# Substitutions in a nanobody modelled against a zinc ribbon protein

The target is a zinc ribbon domain-containing protein from a Thorarchaeota archaeon.

Target sequence: MTNCPICGRDKQDQFCSYHQTAFDNLKKMHTTWENAAGLSWEDYLDKISDLENTGRWIREVIEFITQQDGL

Starting nanobody, numbered sequentially along the chain: QVQLVESGGGMVQPGGSLRLSCAASGFTISNYDMSWVRRAPGKGPEWVSDIKARYGSTYYADSVKGRFTISRDNAKNTLYLQMNSLKPEDTALYYCVKLDADDFVPYSSWGQGTQVTVSS

All structures described here, and every gain, loss or lack of change in binding, are computed rather than measured.

## Tyrosine 32 to glutamate, alanine 53 to tryptophan

The starting nanobody is the first parent, the best design so far. Its Tyr32 in CDR1 and Ala53 in CDR2 only graze target Asn53 and Glu52, respectively. With both replaced, predicted affinity falls and the parent is kept. The design cannot be placed reliably, but added negative charge or bulk near target Glu52 may be responsible.

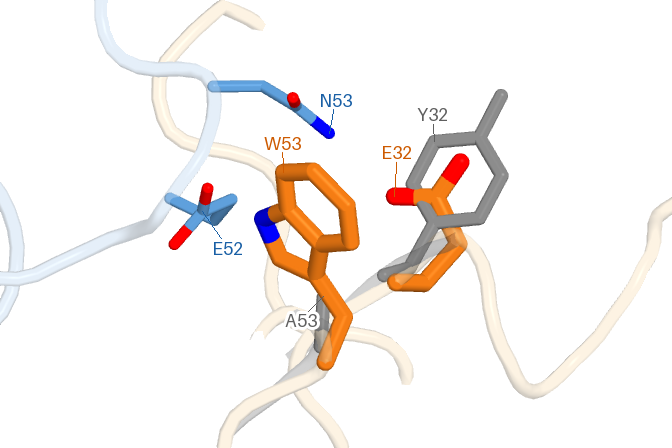
Tyrosine 32 to glutamate and alanine 53 to tryptophan are overlaid on the parent's pose near target Glu52 and Asn53, with old side chains gray, new ones orange and target residues blue. In every panel, a dashed line is a polar contact in that particular model; some don't hold up in repeat predictions, and the text doesn't count them.

## Arginine 54 to glutamate, phenylalanine 104 to methionine

Binder Arg54 in CDR2 forms a salt bridge with target Glu52. Phe104 in CDR3 rests against target Tyr18, Thr21, Ala22 and Trp57, and its backbone hydrogen-bonds to target Asn25. The calculation disfavors this pair of substitutions, which is dropped. The new contacts are uncertain; charge repulsion and loss of the ring's broad packing surface are both plausible causes.

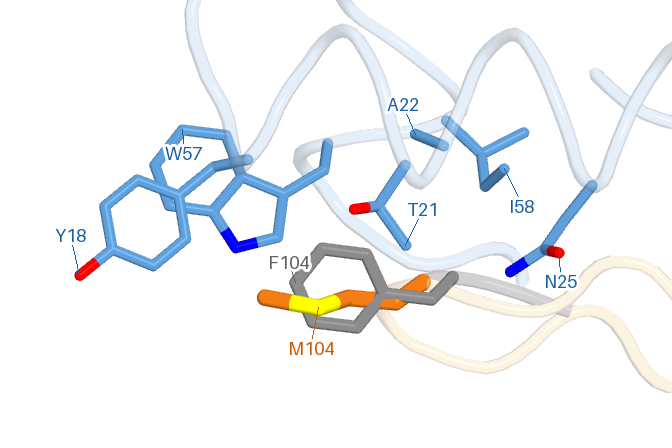
Phenylalanine 104 to methionine is shown among target Tyr18, Thr21, Ala22 and Trp57.

## Aspartate 50 to glutamine, phenylalanine 104 to threonine

This design alters the same binder ring together with CDR2 Asp50, the salt-bridge partner of target Lys47. Predicted binding is reduced, so the parent stays. No dependable complex emerges, although neutral glutamine cannot keep the charge pair and threonine is probably too small to replace the ring.

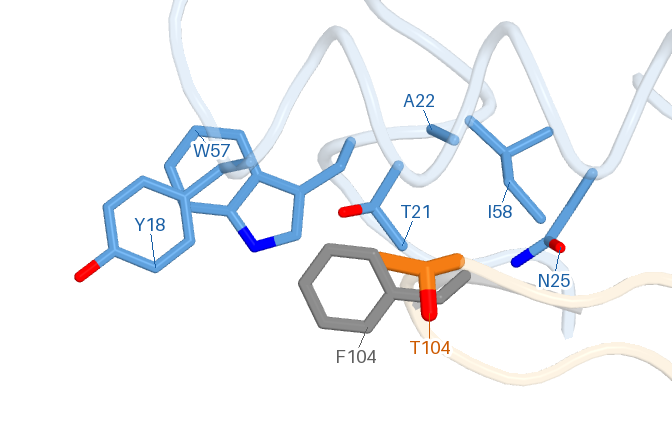
Phenylalanine 104 to threonine is shown with target Tyr18, Thr21, Asn25 and Trp57.

## Phenylalanine 104 to tyrosine, valine 105 to threonine

Beside the closely packed Phe104, binder Val105 makes only light contact with target Asn25 and Ile58. With a hydroxyl introduced at each position, the modelled interaction gets stronger, and this design becomes the parent.

Binder Tyr104 keeps most of the ring packing and adds a hydrogen bond to target Trp57, while Thr105 forms one with target Asn25. Binder Ser108 also gains a hydrogen bond to target Trp33. Adding polar contacts with little change in shape probably helps, but neither substitution is tested alone.

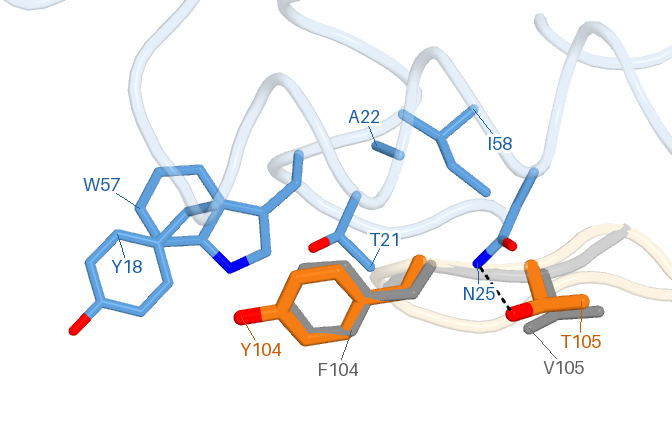
Phenylalanine 104 to tyrosine and valine 105 to threonine are shown with target Tyr18, Asn25, Trp57 and Ile58.

## Tyrosine 32 to asparagine, alanine 101 to tyrosine

Binder Tyr32 brushes target Asn53, and Ala101 in CDR3 sits against target Thr54. Predicted affinity falls sharply, and both substitutions are discarded. The binding geometry is unresolved, but tyrosine may be too large for a site that accommodates alanine's methyl group.

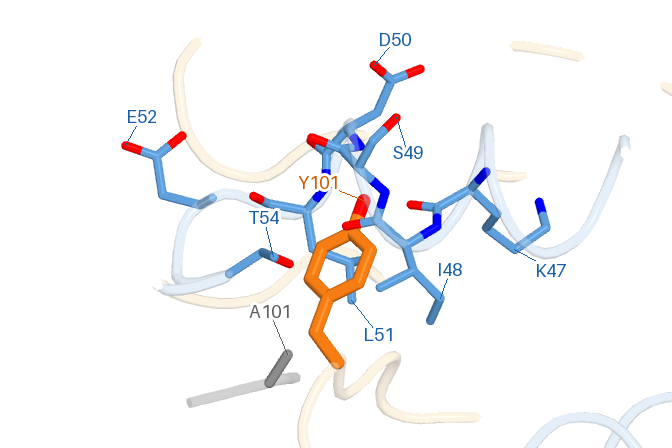
Alanine 101 to tyrosine is overlaid on the parent's pose near target Lys47 through Glu52 and Thr54.

## Tyrosine 107 to isoleucine, serine 108 to phenylalanine

In CDR3, Tyr107 has marginal contact with target Met29 and Trp33, and Ser108 both touches and hydrogen-bonds to that tryptophan. Predicted binding is essentially unchanged, and the parent is retained.

Binder Ile107 makes no persistent contact, while Phe108 lies against target Trp33 without the hydrogen bond. Elsewhere, binder Asn31 gains a backbone hydrogen bond to target Asn53 as binder Asp100 loses its bond to that residue. These and other shifts may roughly cancel.

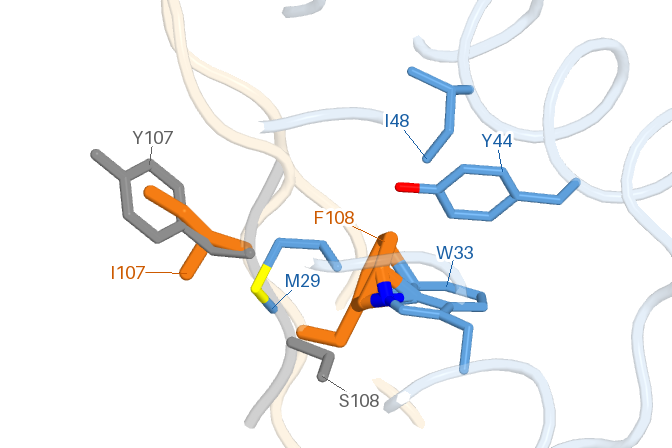
Tyrosine 107 to isoleucine and serine 108 to phenylalanine are shown with target Met29, Trp33, Tyr44 and Ile48.

## Leucine 99 to phenylalanine, tyrosine 104 to isoleucine

Leu99 in CDR3 nestles among target Trp33, Lys47 and Leu51, while binder Tyr104 meets target Tyr18, Thr21 and Trp57. The modelled interaction gets much weaker, leaving the parent in place. Without a trustworthy complex, crowding at position 99 and lost aromatic packing at 104 remain only possible explanations.

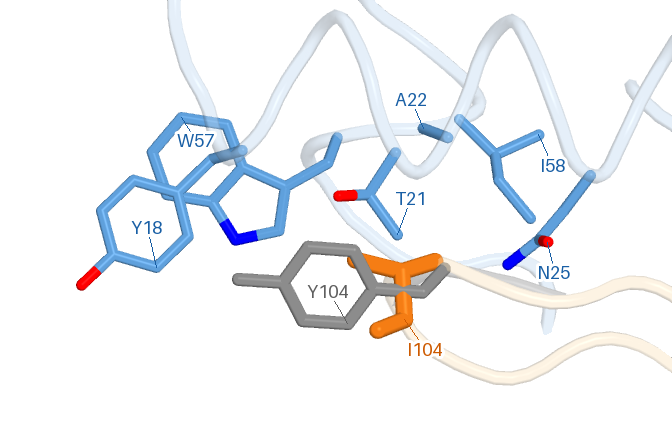
Tyrosine 104 to isoleucine is shown among target Tyr18, Thr21, Ala22 and Trp57.

## Arginine 54 to glutamate, proline 106 to serine

Binder Arg54 pairs with target Glu52, and Pro106 in CDR3 contacts target Asn25, Leu26, Met29 and Ile48. Replacing both is expected to hurt badly, so neither change is kept. The new arrangement is uncertain. Serine may give up nonpolar contact and loosen the loop, while the charge reversal could again cause repulsion.

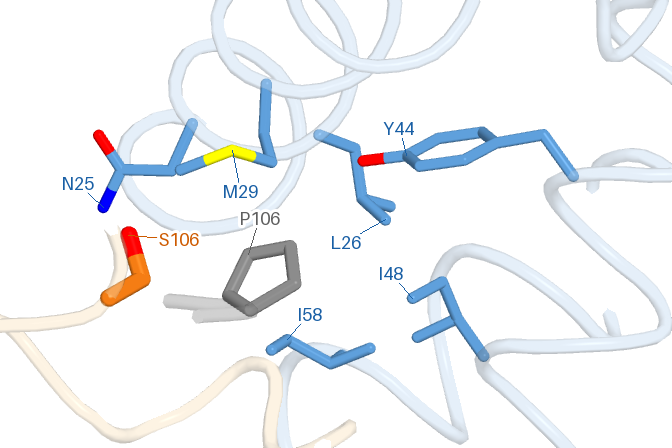
Proline 106 to serine is overlaid on the parent's pose among target Asn25, Leu26, Met29 and Ile48.

## Arginine 54 to histidine, aspartate 103 to phenylalanine

Here the salt-bridging binder Arg54 changes along with CDR3 Asp103, which lies against target Trp57 and hydrogen-bonds to the backbones of target Arg56 and Ile58. The design is strongly disfavored by the calculation and is set aside. Its contacts cannot be assigned, but phenylalanine's side chain cannot accept aspartate's hydrogen bond, and mostly neutral histidine probably weakens the charge pair.

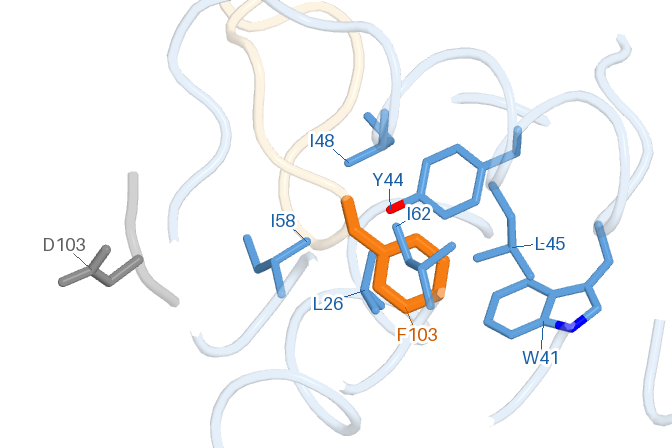
Aspartate 103 to phenylalanine is overlaid on the parent's pose near target Leu26, Tyr44, Ile48 and Ile58.

## Aspartate 103 to glutamate, serine 108 to lysine

The side chains of binder Asp103 and Ser108 hydrogen-bond to the target's Arg56 backbone and Trp33, respectively. Predicted binding is greatly reduced, and the parent stands. No clear binding mode is found. Glutamate keeps the charge but may be too long for the backbone contact, and lysine may be poorly suited to the largely nonpolar surface around target Trp33.

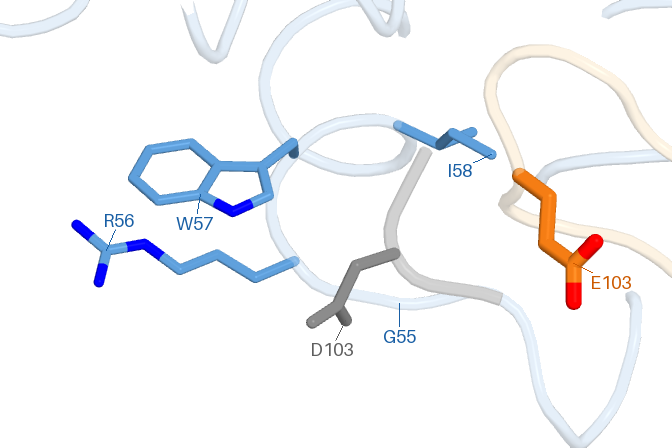
Aspartate 103 to glutamate is overlaid on the parent's pose beside target Gly55, Arg56, Trp57 and Ile58.

## Arginine 54 to serine, leucine 99 to isoleucine

In the parent, Arg54 bridges to target Glu52 and Leu99 touches target Trp33, Lys47 and Leu51. Predicted affinity falls, and the substitutions are not carried forward.

Binder Ser54 hydrogen-bonds to target Glu52, and Ile99 keeps leucine's partners while adding target Ile48. Binder Val97 gains contact with target Trp33, but binder Trp47 loses contact with target Lys47. The missing salt bridge or the rearranged packing could account for the decline.

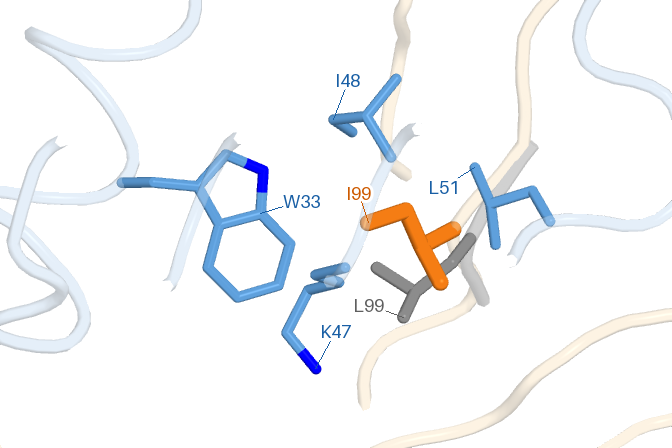
Leucine 99 to isoleucine is shown with target Trp33, Lys47, Ile48 and Leu51.

## Lysine 52 to glutamate, tyrosine 104 to phenylalanine

Lys52 in CDR2 hydrogen-bonds to the backbone of target Asp50, and binder Tyr104 to target Trp57. The modelled interaction becomes far weaker, so the parent is kept. Although the complex is poorly defined, placing glutamate beside the acidic target Asp50 is a likely penalty, perhaps compounded by the missing hydroxyl.

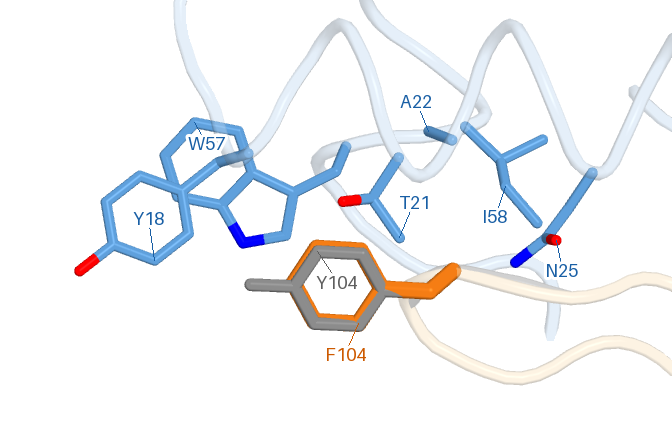
Tyrosine 104 to phenylalanine is shown with target Tyr18, Thr21, Asn25 and Trp57.

## Tyrosine 104 to phenylalanine, tyrosine 107 to threonine

Binder Tyr104, bonded to target Trp57, now changes together with Tyr107, which only skims target Met29 and Trp33. Predicted affinity drops steeply, and the design is discarded. It has no reliable placement, and the parent's contacts do not explain so large a loss. Binder Tyr107 might support the loop's shape, although isoleucine was tolerated there alongside Phe108.

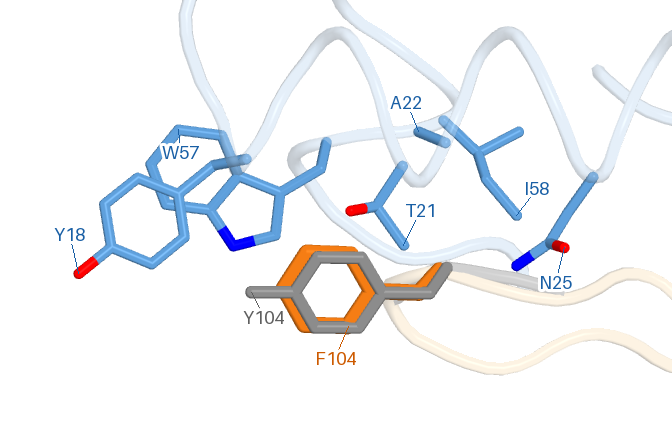
Tyrosine 104 to phenylalanine is shown among target Tyr18, Ala22, Trp57 and Ile58.

## Arginine 54 to lysine, tyrosine 104 to arginine

Binder Arg54 engages target Glu52, while the Tyr104 ring lies against target Tyr18, Thr21 and Trp57. The calculation heavily disfavors the new pair, and the parent remains. The resulting contacts are unknown. Since lysine preserves the positive charge, the likelier cause is charged arginine in a site previously filled by an aromatic ring.

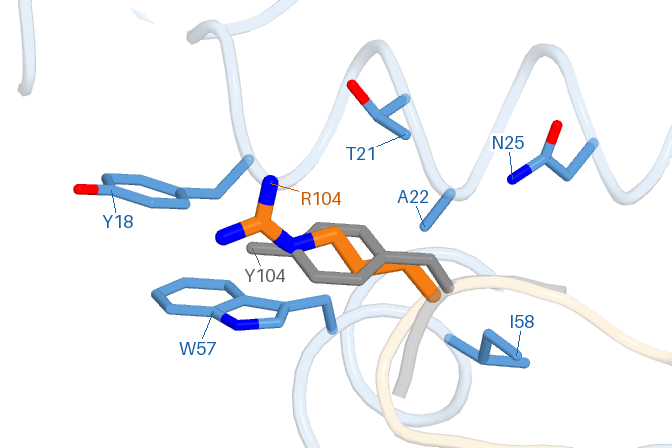
Tyrosine 104 to arginine is shown with target Tyr18, Thr21, Ala22 and Trp57.

## Alanine 53 to glycine, serine 108 to isoleucine

Binder Ala53 scarcely reaches target Glu52, and Ser108 touches and hydrogen-bonds to target Trp33. Predicted binding is greatly improved, making this design the new parent.

Binder Gly53 remains peripheral, while Ile108 rests against target Trp33 without the hydrogen bond. New hydrogen bonds join the binder's Asn31 backbone to target Asn53 and framework Tyr95 to the backbone of target Ala36, although binder Asp33 comes near the like-charged target Glu52. Isoleucine may cover the tryptophan with a better fit than serine or phenylalanine, but this design alone cannot separate the two substitutions.

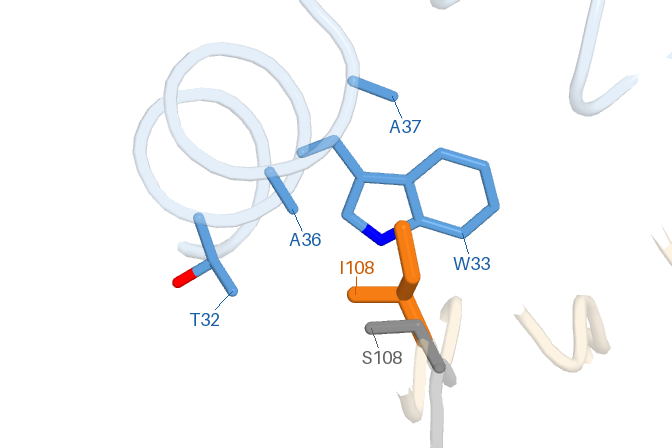
Serine 108 to isoleucine is shown with target Thr32, Trp33, Ala36 and Ala37.

## Tyrosine 104 to phenylalanine, isoleucine 108 to leucine

In the new parent, Tyr104 hydrogen-bonds to target Trp57 and Ile108 contacts target Trp33. Together these substitutions are expected to hurt, and they are dropped. Binder Phe104 keeps the ring packing but loses that hydrogen bond, and Leu108 still meets target Trp33. Either the lost bond or leucine's different branching could be the cause.

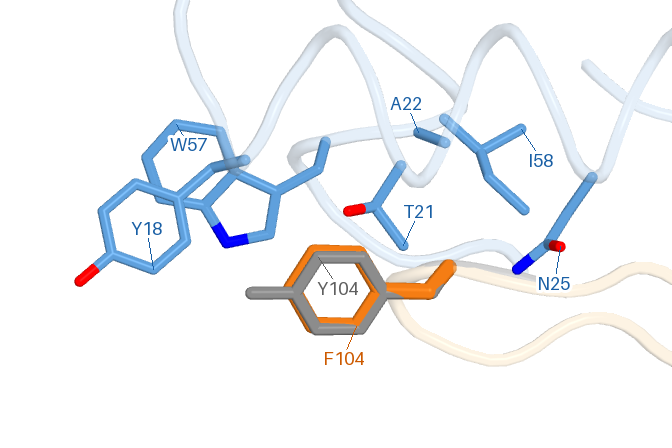
Tyrosine 104 to phenylalanine is shown beside target Tyr18, Thr21, Ala22 and Trp57.

## Glycine 53 to alanine, tyrosine 104 to phenylalanine

Two binder positions revert to their starting residues: Gly53, which grazes target Glu52, and Tyr104, which hydrogen-bonds to target Trp57. Predicted affinity stays about level, and the parent is retained.

Binder Phe104 loses that bond, while Ala53 settles against target Glu52. Binder Asp33 exchanges its like-charge approach to that glutamate for a hydrogen bond to its backbone. These effects may offset each other, but the result suggests that Gly53 and the Tyr104 hydroxyl are dispensable here and that Ile108 supplies much of the preceding gain.

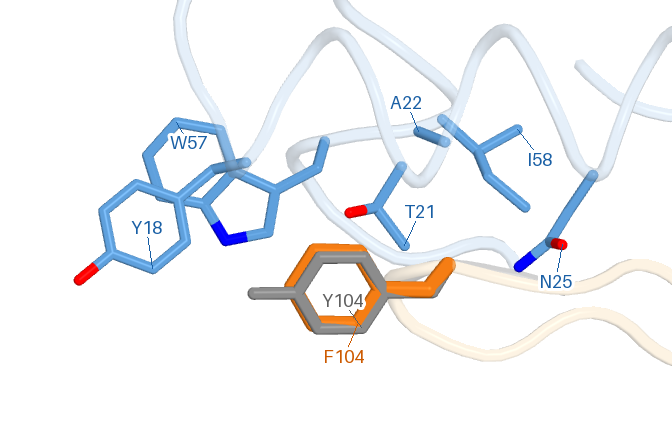
Tyrosine 104 to phenylalanine is shown near target Tyr18, Asn25, Trp57 and Ile58.

## The best design and what the target favors

The best design carries alanine 53 to glycine, phenylalanine 104 to tyrosine, valine 105 to threonine and serine 108 to isoleucine. Its predicted binding is far stronger than that of the starting nanobody, and its interface is modelled with confidence.

Final sequence: QVQLVESGGGMVQPGGSLRLSCAASGFTISNYDMSWVRRAPGKGPEWVSDIKGRYGSTYYADSVKGRFTISRDNAKNTLYLQMNSLKPEDTALYYCVKLDADDYTPYISWGQGTQVTVSS

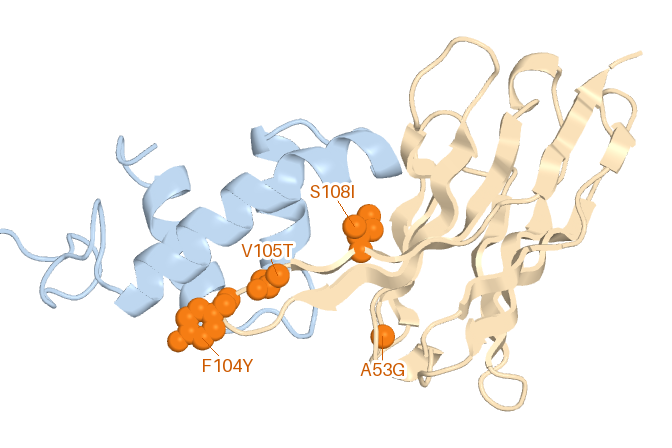
The final complex shows the target in pale blue and the binder in pale orange, with side chains that differ from the start as orange spheres.

The predictions favor an interface carried mainly by CDR3, although paired substitutions make each positional preference an inference. They point to an aromatic ring at binder position 104 against target Tyr18 and Trp57, threonine at 105 for target Asn25, and isoleucine at 108 against target Trp33. They also support keeping the binder's aliphatic Leu99, small Ala101, short hydrogen-bonding Asp103 and rigid Pro106. In CDR2, the favored charges complement the target: acidic Asp50 faces target Lys47, and basic Lys52 and Arg54 face target Asp50 and Glu52. Framework Val37, Pro45 and Trp110 add nonpolar contact around target Ala36 and Ala37, but are not varied.

The calculation disfavors designs with an acid at binder position 52 or 54, a larger side chain at 101 or 103, a nonaromatic residue at 104, serine at 106 or lysine at 108.